# Nanobody substitutions against liver fatty acid-binding protein

The target is liver fatty acid-binding protein from a jawed vertebrate, a small protein that carries lipids inside a β-barrel capped by two helices. The site spans those helices, the largely hydrophobic cavity beneath them and the strands at its rim.

Target sequence: MNFSGKYQLQSQENFEPFMKAVGVPEDFIQKGKDLKGTTEIVQNGKHFKITVSSGTKVTKNEFTLGQECEIETMSGEKVKAVIDMEGNNKLVTTLKNIKSVTEISGDTLTNTMTLGDIVFKRISKRI

The binder is a 121-residue nanobody (VHH) whose CDR3 loop reaches into the cavity.

Starting sequence: QWQLVESGGGLVQAGGSLRLSCTASGFILSRFTTAWYRQTAGNEREWVAFINDEGRTNYAKSVKGRFTISRDNAKNTVYLQMNSLKPEDTAVYYCATSFFYGLLTEDLEYWGQGTPVTVSS

In silico complex, binder last:
Amino acid sequence: MNFSGKYQLQSQENFEPFMKAVGVPEDFIQKGKDLKGTTEIVQNGKHFKITVSSGTKVTKNEFTLGQECEIETMSGEKVKAVIDMEGNNKLVTTLKNIKSVTEISGDTLTNTMTLGDIVFKRISKRI
Amino acid sequence: QWQLVESGGGLVQAGGSLRLSCTASGFILSRFTTAWYRQTAGNEREWVAFINDEGRTNYAKSVKGRFTISRDNAKNTVYLQMNSLKPEDTAVYYCATSFFYGLLTEDLEYWGQGTPVTVSS
């Protein structure tokens, strides 16, 4: 499986419970319900480049599977992570104590994030 | 219901000091990363420093050694102590909070109104 493509968010499951558990202000929660912004993935073997775009803001990161990397956030913070692949279609990592599984199936990209008992899903389509 | 308010800006002579404050109401600031940015006319906002939820800090090269970011959880406030100020530090200083939750997602960000700082020679 190749993750390469541009993806547009289609739906989210448990967004509000997830954000409330973290303590995100209600106004942020309501803004985050707007399904706008795109994610571009470029995969070359084990090397990945990720571009997240929303309005005028663009965040770019890259990593190699199995190797410790630093993910730069929009605030300038660097978050250490190791991203692994399970099978040929799932990226698995933990970022800031949130377990993340990203699965590609056809044109559907599903990112499942788990914090404690809350399972939050983002479902995107290749455009 | 919620606010993020910067204060403490003003006019200061080169070599002087100022302490900026960023106070949140309606949410717990220490659960998020707080960063200071600055902007001069005609330029993009420049990252200055952050303090994350674990208390880890970092600084832009241009301010390292002169600026210190800190947090007072009891007051729900993040500070930027600016020492040895130079005319090139003149800018509008913005406080922003953000929540990073995924590699494939945009961060949720919230910005204050800004507080102007002028450093005269």
């Amino acid at each position: 499986m190749n993750f390469s493509g541009k993806y547009q968010l289609q739906s989210q499951e448990n967004f509000e419970p997830f954000m409330k558990a973290v303590g995100v202000p209600e106004d942020f929660i309501q803004k985050g319900k707007d399904l706008k912004g795109t994610t571009e993935i470029v995969q070359n073997g084990k090397h990945f480049k990720i571009t997240v775009s929303s309005g005028t803001k663009v965040t770019k990161n890259e990593f190699t599977l199995g190797q410790e990397c630093e993910i730069e956030t929009m605030s300038g913070e660097k978050v250490k992570a190791v991203i692994d692949m399970e099978g040929n279609n799932k990226l698995v990592t933990t970022l800031k104590n949130i377990k993340s599984v990203t699965e590609i199936s056809g044109d559907t990209l599903t990112n499942t994030m788990t914090l404690g008992d809350i399972v939050f899903k983002r479902i995107s389509k290749r455009i | 219901q919620w606010q993020l308010v910067e204060s403490g800006g003003g006019l200061v002579q080169a070599g002087g000091s100022l302490r900026l404050s960023c106070t949140a109401s309606g949410f717990i600031l220490s659960r998020f990363t707080t960063a200071w940015y600055r902007q001069t006319a005609g330029n993009e906002r420049e990252w200055v420093a952050f303090i994350n939820d674990e208390g880890r800090t970092n600084y832009a090269k241009s301010v390292k050694g002169r600026f210190t970011i800190s947090r007072d959880n009891a007051k729900n406030t993040v500070y930027l102590q600016m020492n040895s100020l130079k005319p090139e530090d003149t800018a509008v200083y913005y406080c922003a909070t953000s929540f990073f939750y995924g590699l494939l997602t945009e961060d949720l960000e919230y910005w204050g109104q800004g507080t102007p700082v002028t450093v005269s020679s």

Numbering is sequential along each chain and follows no antibody scheme. All structures and outcomes here are computed predictions, untested by experiment. Each variant is built on and compared with the best design so far, called the parent sequence.

## Y110F

Y110F is predicted to improve binding and is carried forward. In CDR3, Tyr110 rests against the target's Phe28, whereas Phe110 also reaches target Val24 and Pro25. Binder Trp2 settles onto the same patch. Removing the hydroxyl probably lets the ring fit more closely against this nonpolar surface.

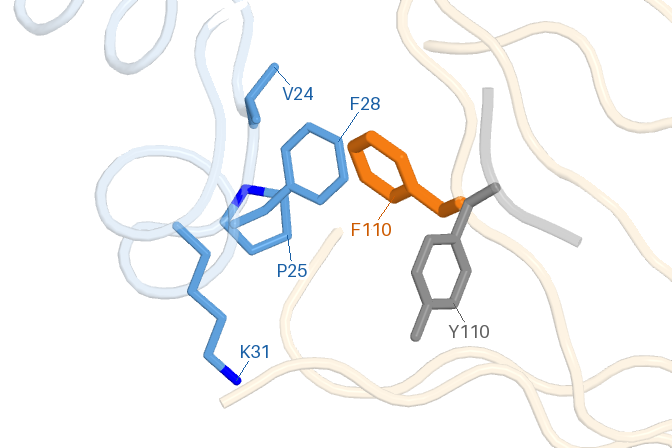
Y110F, with the old side chain in gray, the new one in orange and target Val24, Pro25, Phe28 and Lys31 in blue. The close-ups each come from a single predicted structure, whose polar contacts are dashed; a bond that most other predictions lack is treated as absent in the text.

## L108G and E109L

Our model suggests that L108G with E109L severely hinders recognition of the target, so the parent sequence stays. In CDR3, Leu108 lies against target Met19, Val24 and Phe28, and glycine keeps none of these contacts. Binder Glu109 only grazes the target, while Leu109 meets target Met74. Stripping a leucine from the helical cap is the likelier cause, although neither substitution is tested alone.

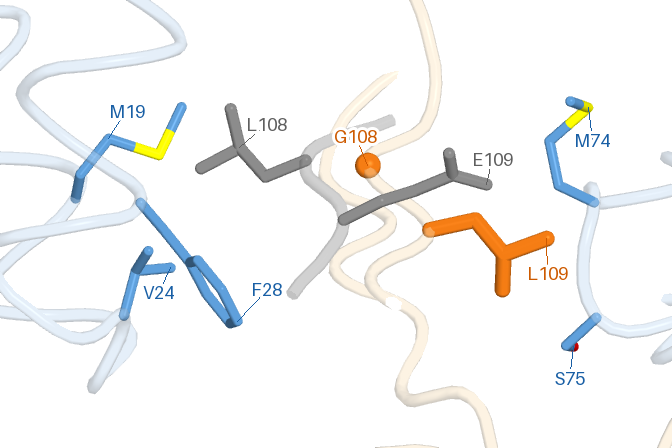
L108G and E109L with target Met19, Val24, Phe28 and Met74.

## F32I and Y101M

In the prediction, F32I with Y101M appears to compromise binding badly, and both are dropped. Phe32 in CDR1 covers target Val22, Gly23 and Val24, but isoleucine only brushes Val22. In CDR3, Met101 keeps the tyrosine's contacts with target Met19 and Phe120 and loses Phe18 and Met113. Either ring may supply hydrophobic coverage that its replacement cannot.

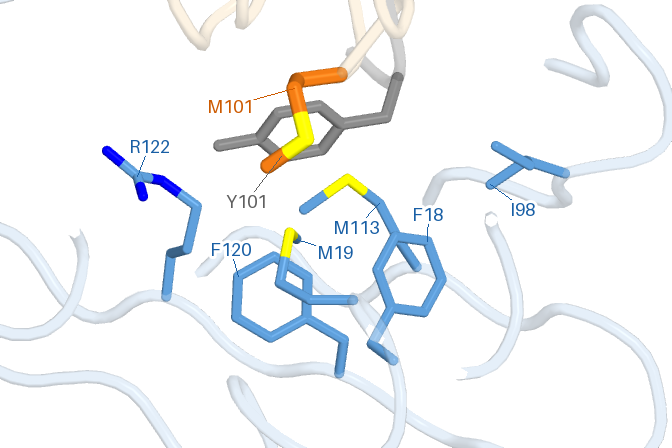
Y101M with target Phe18, Met19, Met113 and Phe120.

## F99W

With F99W in place, the binder is predicted to underperform the parent sequence, which is retained. Both rings at this CDR3 position touch target Val22. Elsewhere, binder Phe32, Leu104 and Leu108 lose contact with target Val22, Thr39 and Phe28, respectively. The bulkier indole may nudge the surrounding loops out of place.

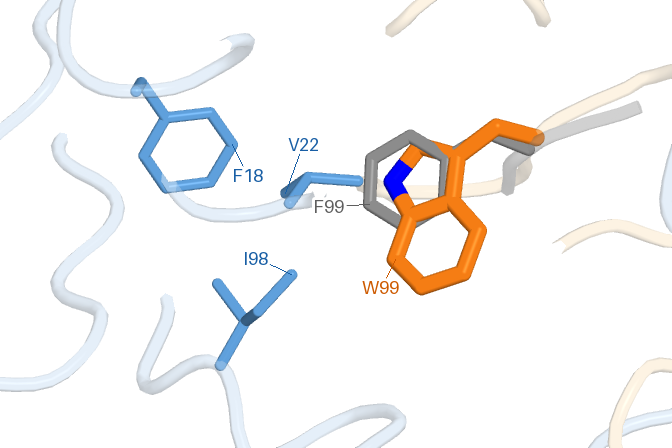
F99W with target Phe18, Val22 and Ile98.

## L103K and E106D

Incorporating L103K and E106D is expected to reduce affinity sharply, and neither is kept. In the parent sequence's CDR3, Leu103 sits among target Ile50, Phe63 and Ile71, and Glu106 lies against target Ser54. The variant cannot be placed reliably on the target, so its contacts are unknown. Burying a lysine's charge in that oily pocket is a plausible cause, but the shorter acid may contribute.

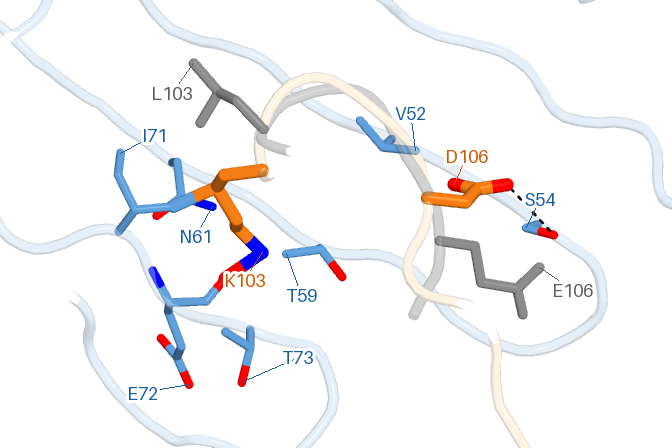
L103K and E106D with target Val52, Ser54, Asn61 and Ile71.

## L104F

L104F has essentially no effect on predicted binding, so leucine stays. Both residues at this CDR3 position make a backbone hydrogen bond to target Thr39 and touch Thr39, Ile50 and Thr102. Phenylalanine also reaches target Ile41 and Leu91. The pocket seems to have room for a larger hydrophobe, though the added contacts bring no evident benefit.

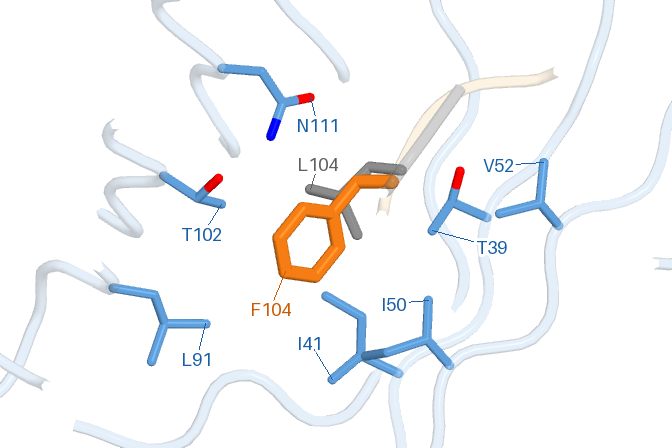
L104F with target Thr39, Ile41, Ile50, Leu91 and Thr102.

## F100D and T105D

Our model suggests that F100D with T105D greatly hinders recognition, and the pair is discarded. In CDR3, Phe100 nestles among target Ile71, Thr73, Val79 and Leu95. Aspartate gives up most of this packing, hydrogen bonds to target Thr73 and Ser75, and lies near the like charge of Glu77. Binder residue 105 shifts from target Arg122 to Met74, and binder Leu104 loses its hold on target Thr39. The new charges probably disturb how the loop sits in the cavity.

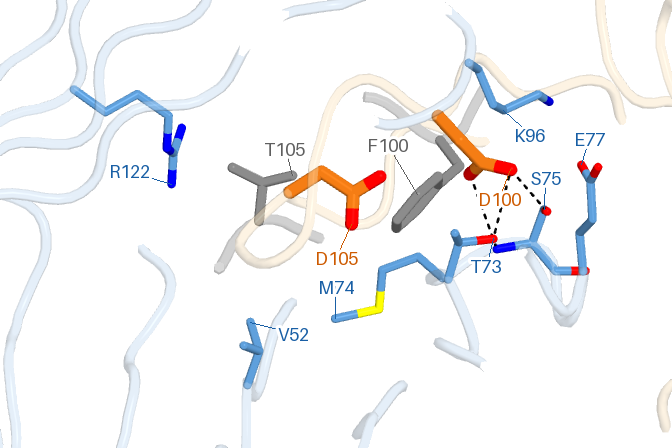
F100D and T105D with target Thr73, Met74, Ser75, Glu77 and Arg122.

## T105D and F110Y

As modelled, T105D with F110Y appears to compromise binding, so the parent sequence stands. Binder Asp105 keeps the threonine's contact with target Arg122 and adds a salt bridge to it. Restoring binder Tyr110 forfeits target Val24 and Pro25. The reversal of Y110F could explain the decline, and any benefit from the salt bridge fails to offset it.

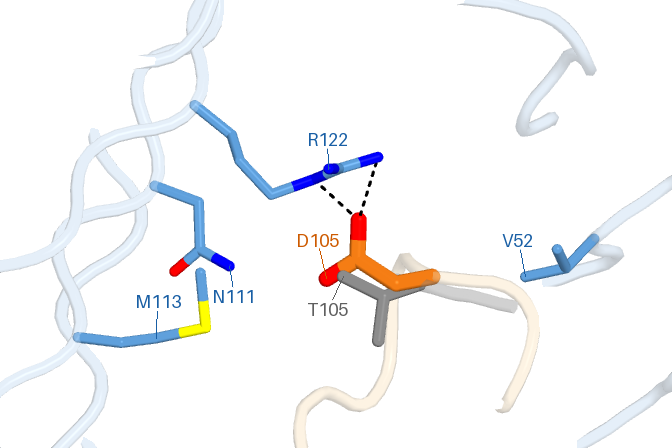
T105D with target Val52, Asn111, Met113 and Arg122.

## F32V

With F32V in place, the modelled binder falls far short of the parent sequence, and phenylalanine stays. Valine makes no lasting contact where the ring covers target Val22, Gly23 and Val24. Binder Asp53 also loses its salt bridge to target Lys96. This variant isolates position 32 and suggests that a small hydrophobe lacks the reach to tie CDR1 to the cap.

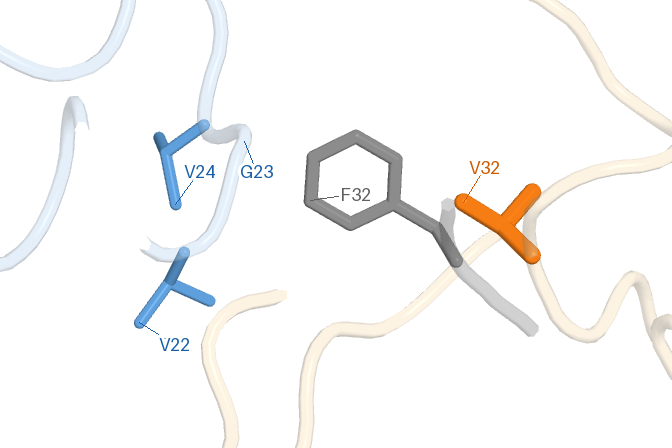
F32V with target Val22, Gly23 and Val24.

## F50Y and D107T

Incorporating F50Y and D107T is expected to leave affinity about the same, and the pair is not adopted. In CDR2, Tyr50 lies on target Gly76 and Glu77 as phenylalanine does, and adds a hydrogen bond to the backbone of Lys78. In CDR3, Thr107 still touches target Met74 but lacks the aspartate's bond to its backbone. The gain and loss may cancel, or both may matter little.

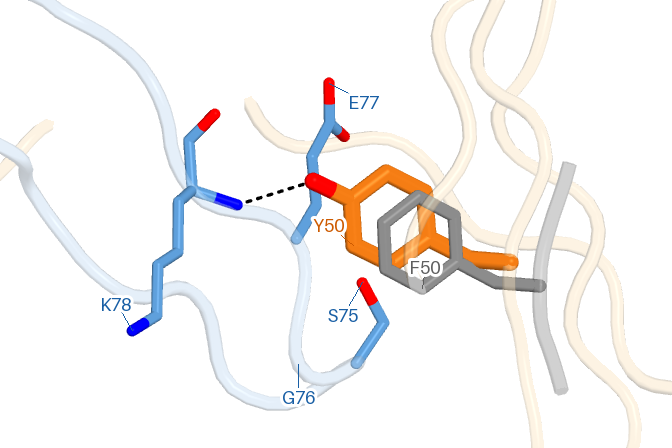
F50Y with target Ser75, Gly76, Glu77 and Lys78.

## F32L and E106Y

F32L with E106Y weakens predicted binding and is set aside. Binder Leu32 only skims target Val22 and Gly23, where phenylalanine packs closely, although nearby CDR1 residues Ile28 and Arg31 pick up contacts there. Binder Tyr106 keeps the glutamate's contact with target Ser54 and adds a hydrogen bond. Given F32V, the missing ring at position 32 is the likelier cause.

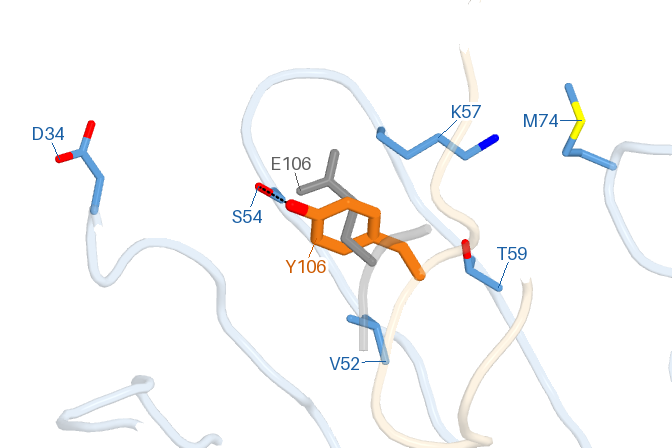
E106Y with target Val52, Ser54, Lys57 and Met74.

## L104E and E106Y

Our model suggests that L104E with E106Y hinders recognition, so neither is carried forward. Binder Glu104 keeps the backbone bond to target Thr39 and hydrogen bonds to Thr102, but loses the leucine's contact with Ile50. Binder Tyr106 spreads beyond target Ser54 to Gly37, Val52 and Ser53. The cost of burying a carboxylate may outweigh these gains, though the tyrosine could share the blame.

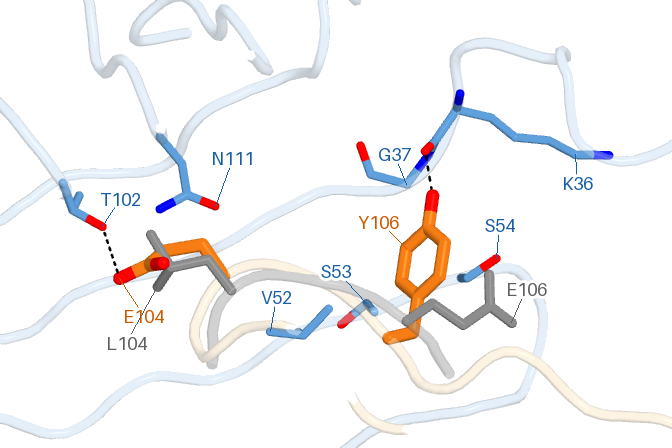
L104E and E106Y with target Gly37, Val52, Ser53, Ser54 and Thr102.

## S98H and G102S

In the prediction, S98H with G102S appears to boost binding, and both join Y110F in the parent sequence. The original CDR3 residues make only glancing contact with the target. His98 now rests against target Met74 and Ser75, and Ser102 hydrogen bonds to target Asn111. Each plausibly fills underused space, but their contributions cannot be separated here.

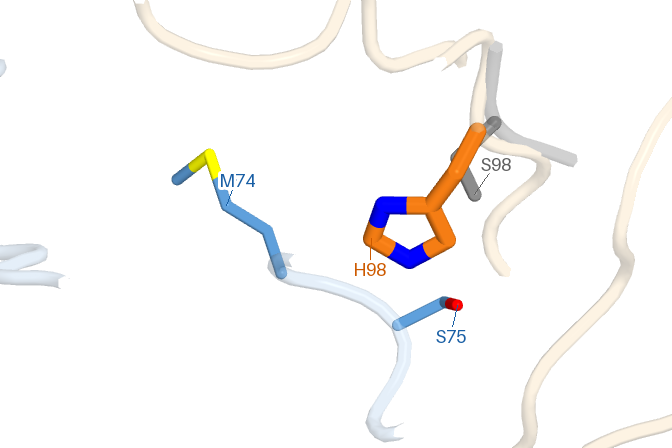
S98H with target Met74 and Ser75.

## F50Y and N58G

With F50Y and N58G in place, the binder is predicted to outperform the parent sequence, and both are kept. In CDR2, Tyr50 preserves the contacts with target Gly76 and Glu77, this time without a bond to Lys78. Neither asparagine nor glycine at binder position 58 engages the target steadily. Framework Trp47 gains contact with target Gly76, but it also does so in poorer variants, so the contacts leave the improvement unexplained.

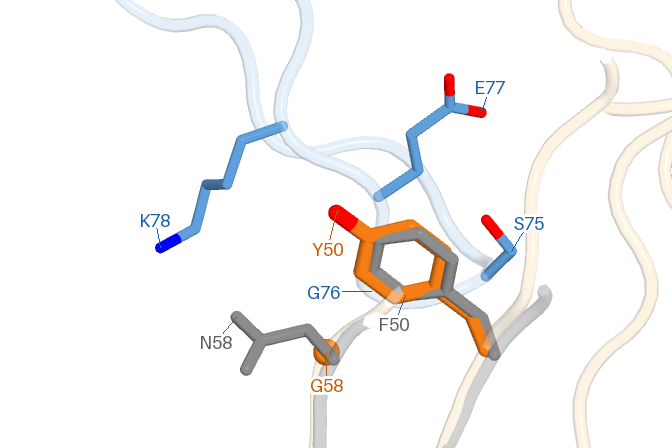
F50Y and N58G with target Ser75, Gly76, Glu77 and Lys78.

## F32Q and Y50H

Incorporating F32Q and Y50H is expected to reduce affinity greatly, and the parent sequence is unchanged. Binder Gln32 trades the ring's packing on target Gly23 and Val24 for a hydrogen bond to the backbone of Val22. Binder His50 keeps target Glu77 but loses Gly76. The result fits a need for phenylalanine at position 32, although the smaller ring at 50 may add to the loss.

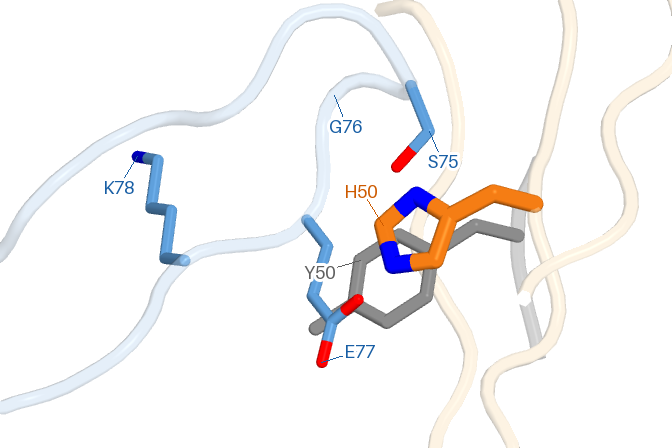
Y50H with target Ser75, Gly76, Glu77 and Lys78.

## T33S and H98S

T33S with H98S weakens computed binding and is not retained. In CDR1, Ser33 preserves the threonine's hydrogen bond to target Glu77. Binder Ser98 touches target Met74 but lacks the histidine's contact with Ser75. This hints that His98 is useful in itself, though losing the threonine's methyl group may also count.

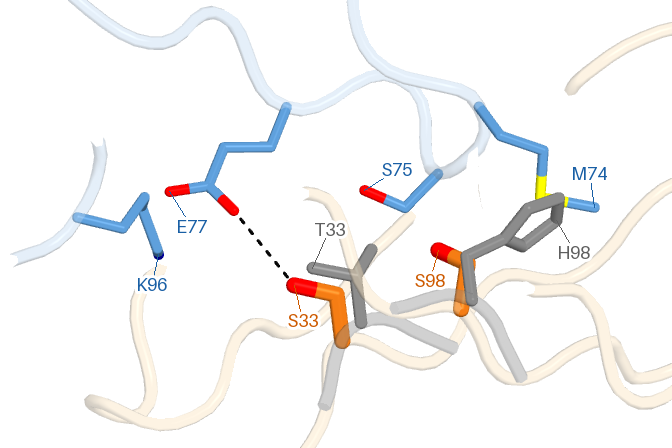
T33S and H98S with target Met74, Ser75, Glu77 and Lys96.

## F99V

Our model suggests that F99V has little effect on recognition, so the parent sequence remains. Binder Phe99 touches target Phe18, Met19 and Val22, whereas valine touches Val24. Binder Tyr101 takes up contact with target Phe18, which may compensate. Taken with F99W, this suggests that the position tolerates shrinking better than growing.

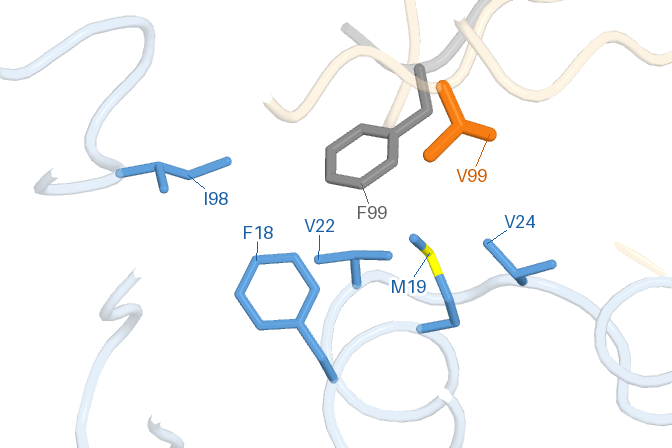
F99V with target Phe18, Met19, Val22 and Val24.

## Final design: F50Y, N58G, S98H, G102S and Y110F

The best design overall is the variant that adds F50Y and N58G to Y110F, S98H and G102S. It is predicted to bind far better than the starting nanobody, and its interface is modelled with confidence.

Final sequence: QWQLVESGGGLVQAGGSLRLSCTASGFILSRFTTAWYRQTAGNEREWVAYINDEGRTGYAKSVKGRFTISRDNAKNTVYLQMNSLKPEDTAVYYCATHFFYSLLTEDLEFWGQGTPVTVSS

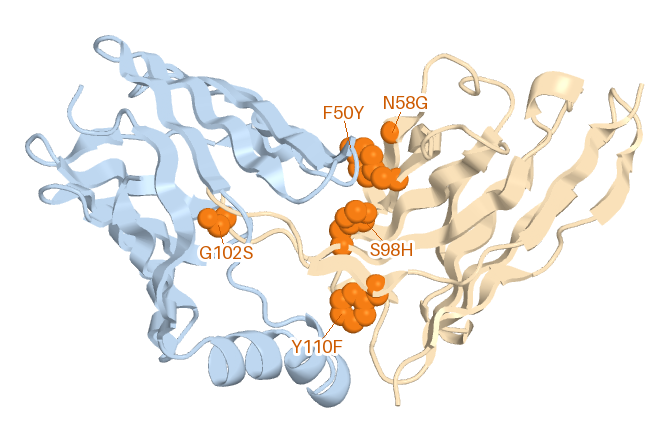
The final complex, with the target in pale blue, the binder in pale orange and the side chains that differ from the start as orange spheres.

## What this target wants from a binder

At the helical cap, the predictions favor broad nonpolar side chains. The clearest cases are binder Phe32 and Phe110, each supported by a single substitution. Paired substitutions also point to binder Tyr101 and Leu108.

Inside the cavity, they favor hydrophobes at binder positions 100, 103 and 104, with leucine or phenylalanine serving at 104. Small hydroxyl groups seem to suit the polar spots, where binder Ser102 meets target Asn111 and binder Thr105 meets target Arg122. At the rim, the favored design lays His98 and Tyr50 along target Met74 to Glu77, and binder Thr33 and Asn52 hydrogen bond to that glutamate. The gain with Tyr50 appears only alongside Gly58.

The predictions argue against replacing the binder's ring at 32 with an aliphatic or polar side chain, enlarging 99 to tryptophan or restoring the hydroxyl at 110. Less directly, they disfavor glycine at 108 and charges at 100, 103 or 104. In these variants, a new hydrogen bond or salt bridge generally does not make up for lost hydrophobic packing.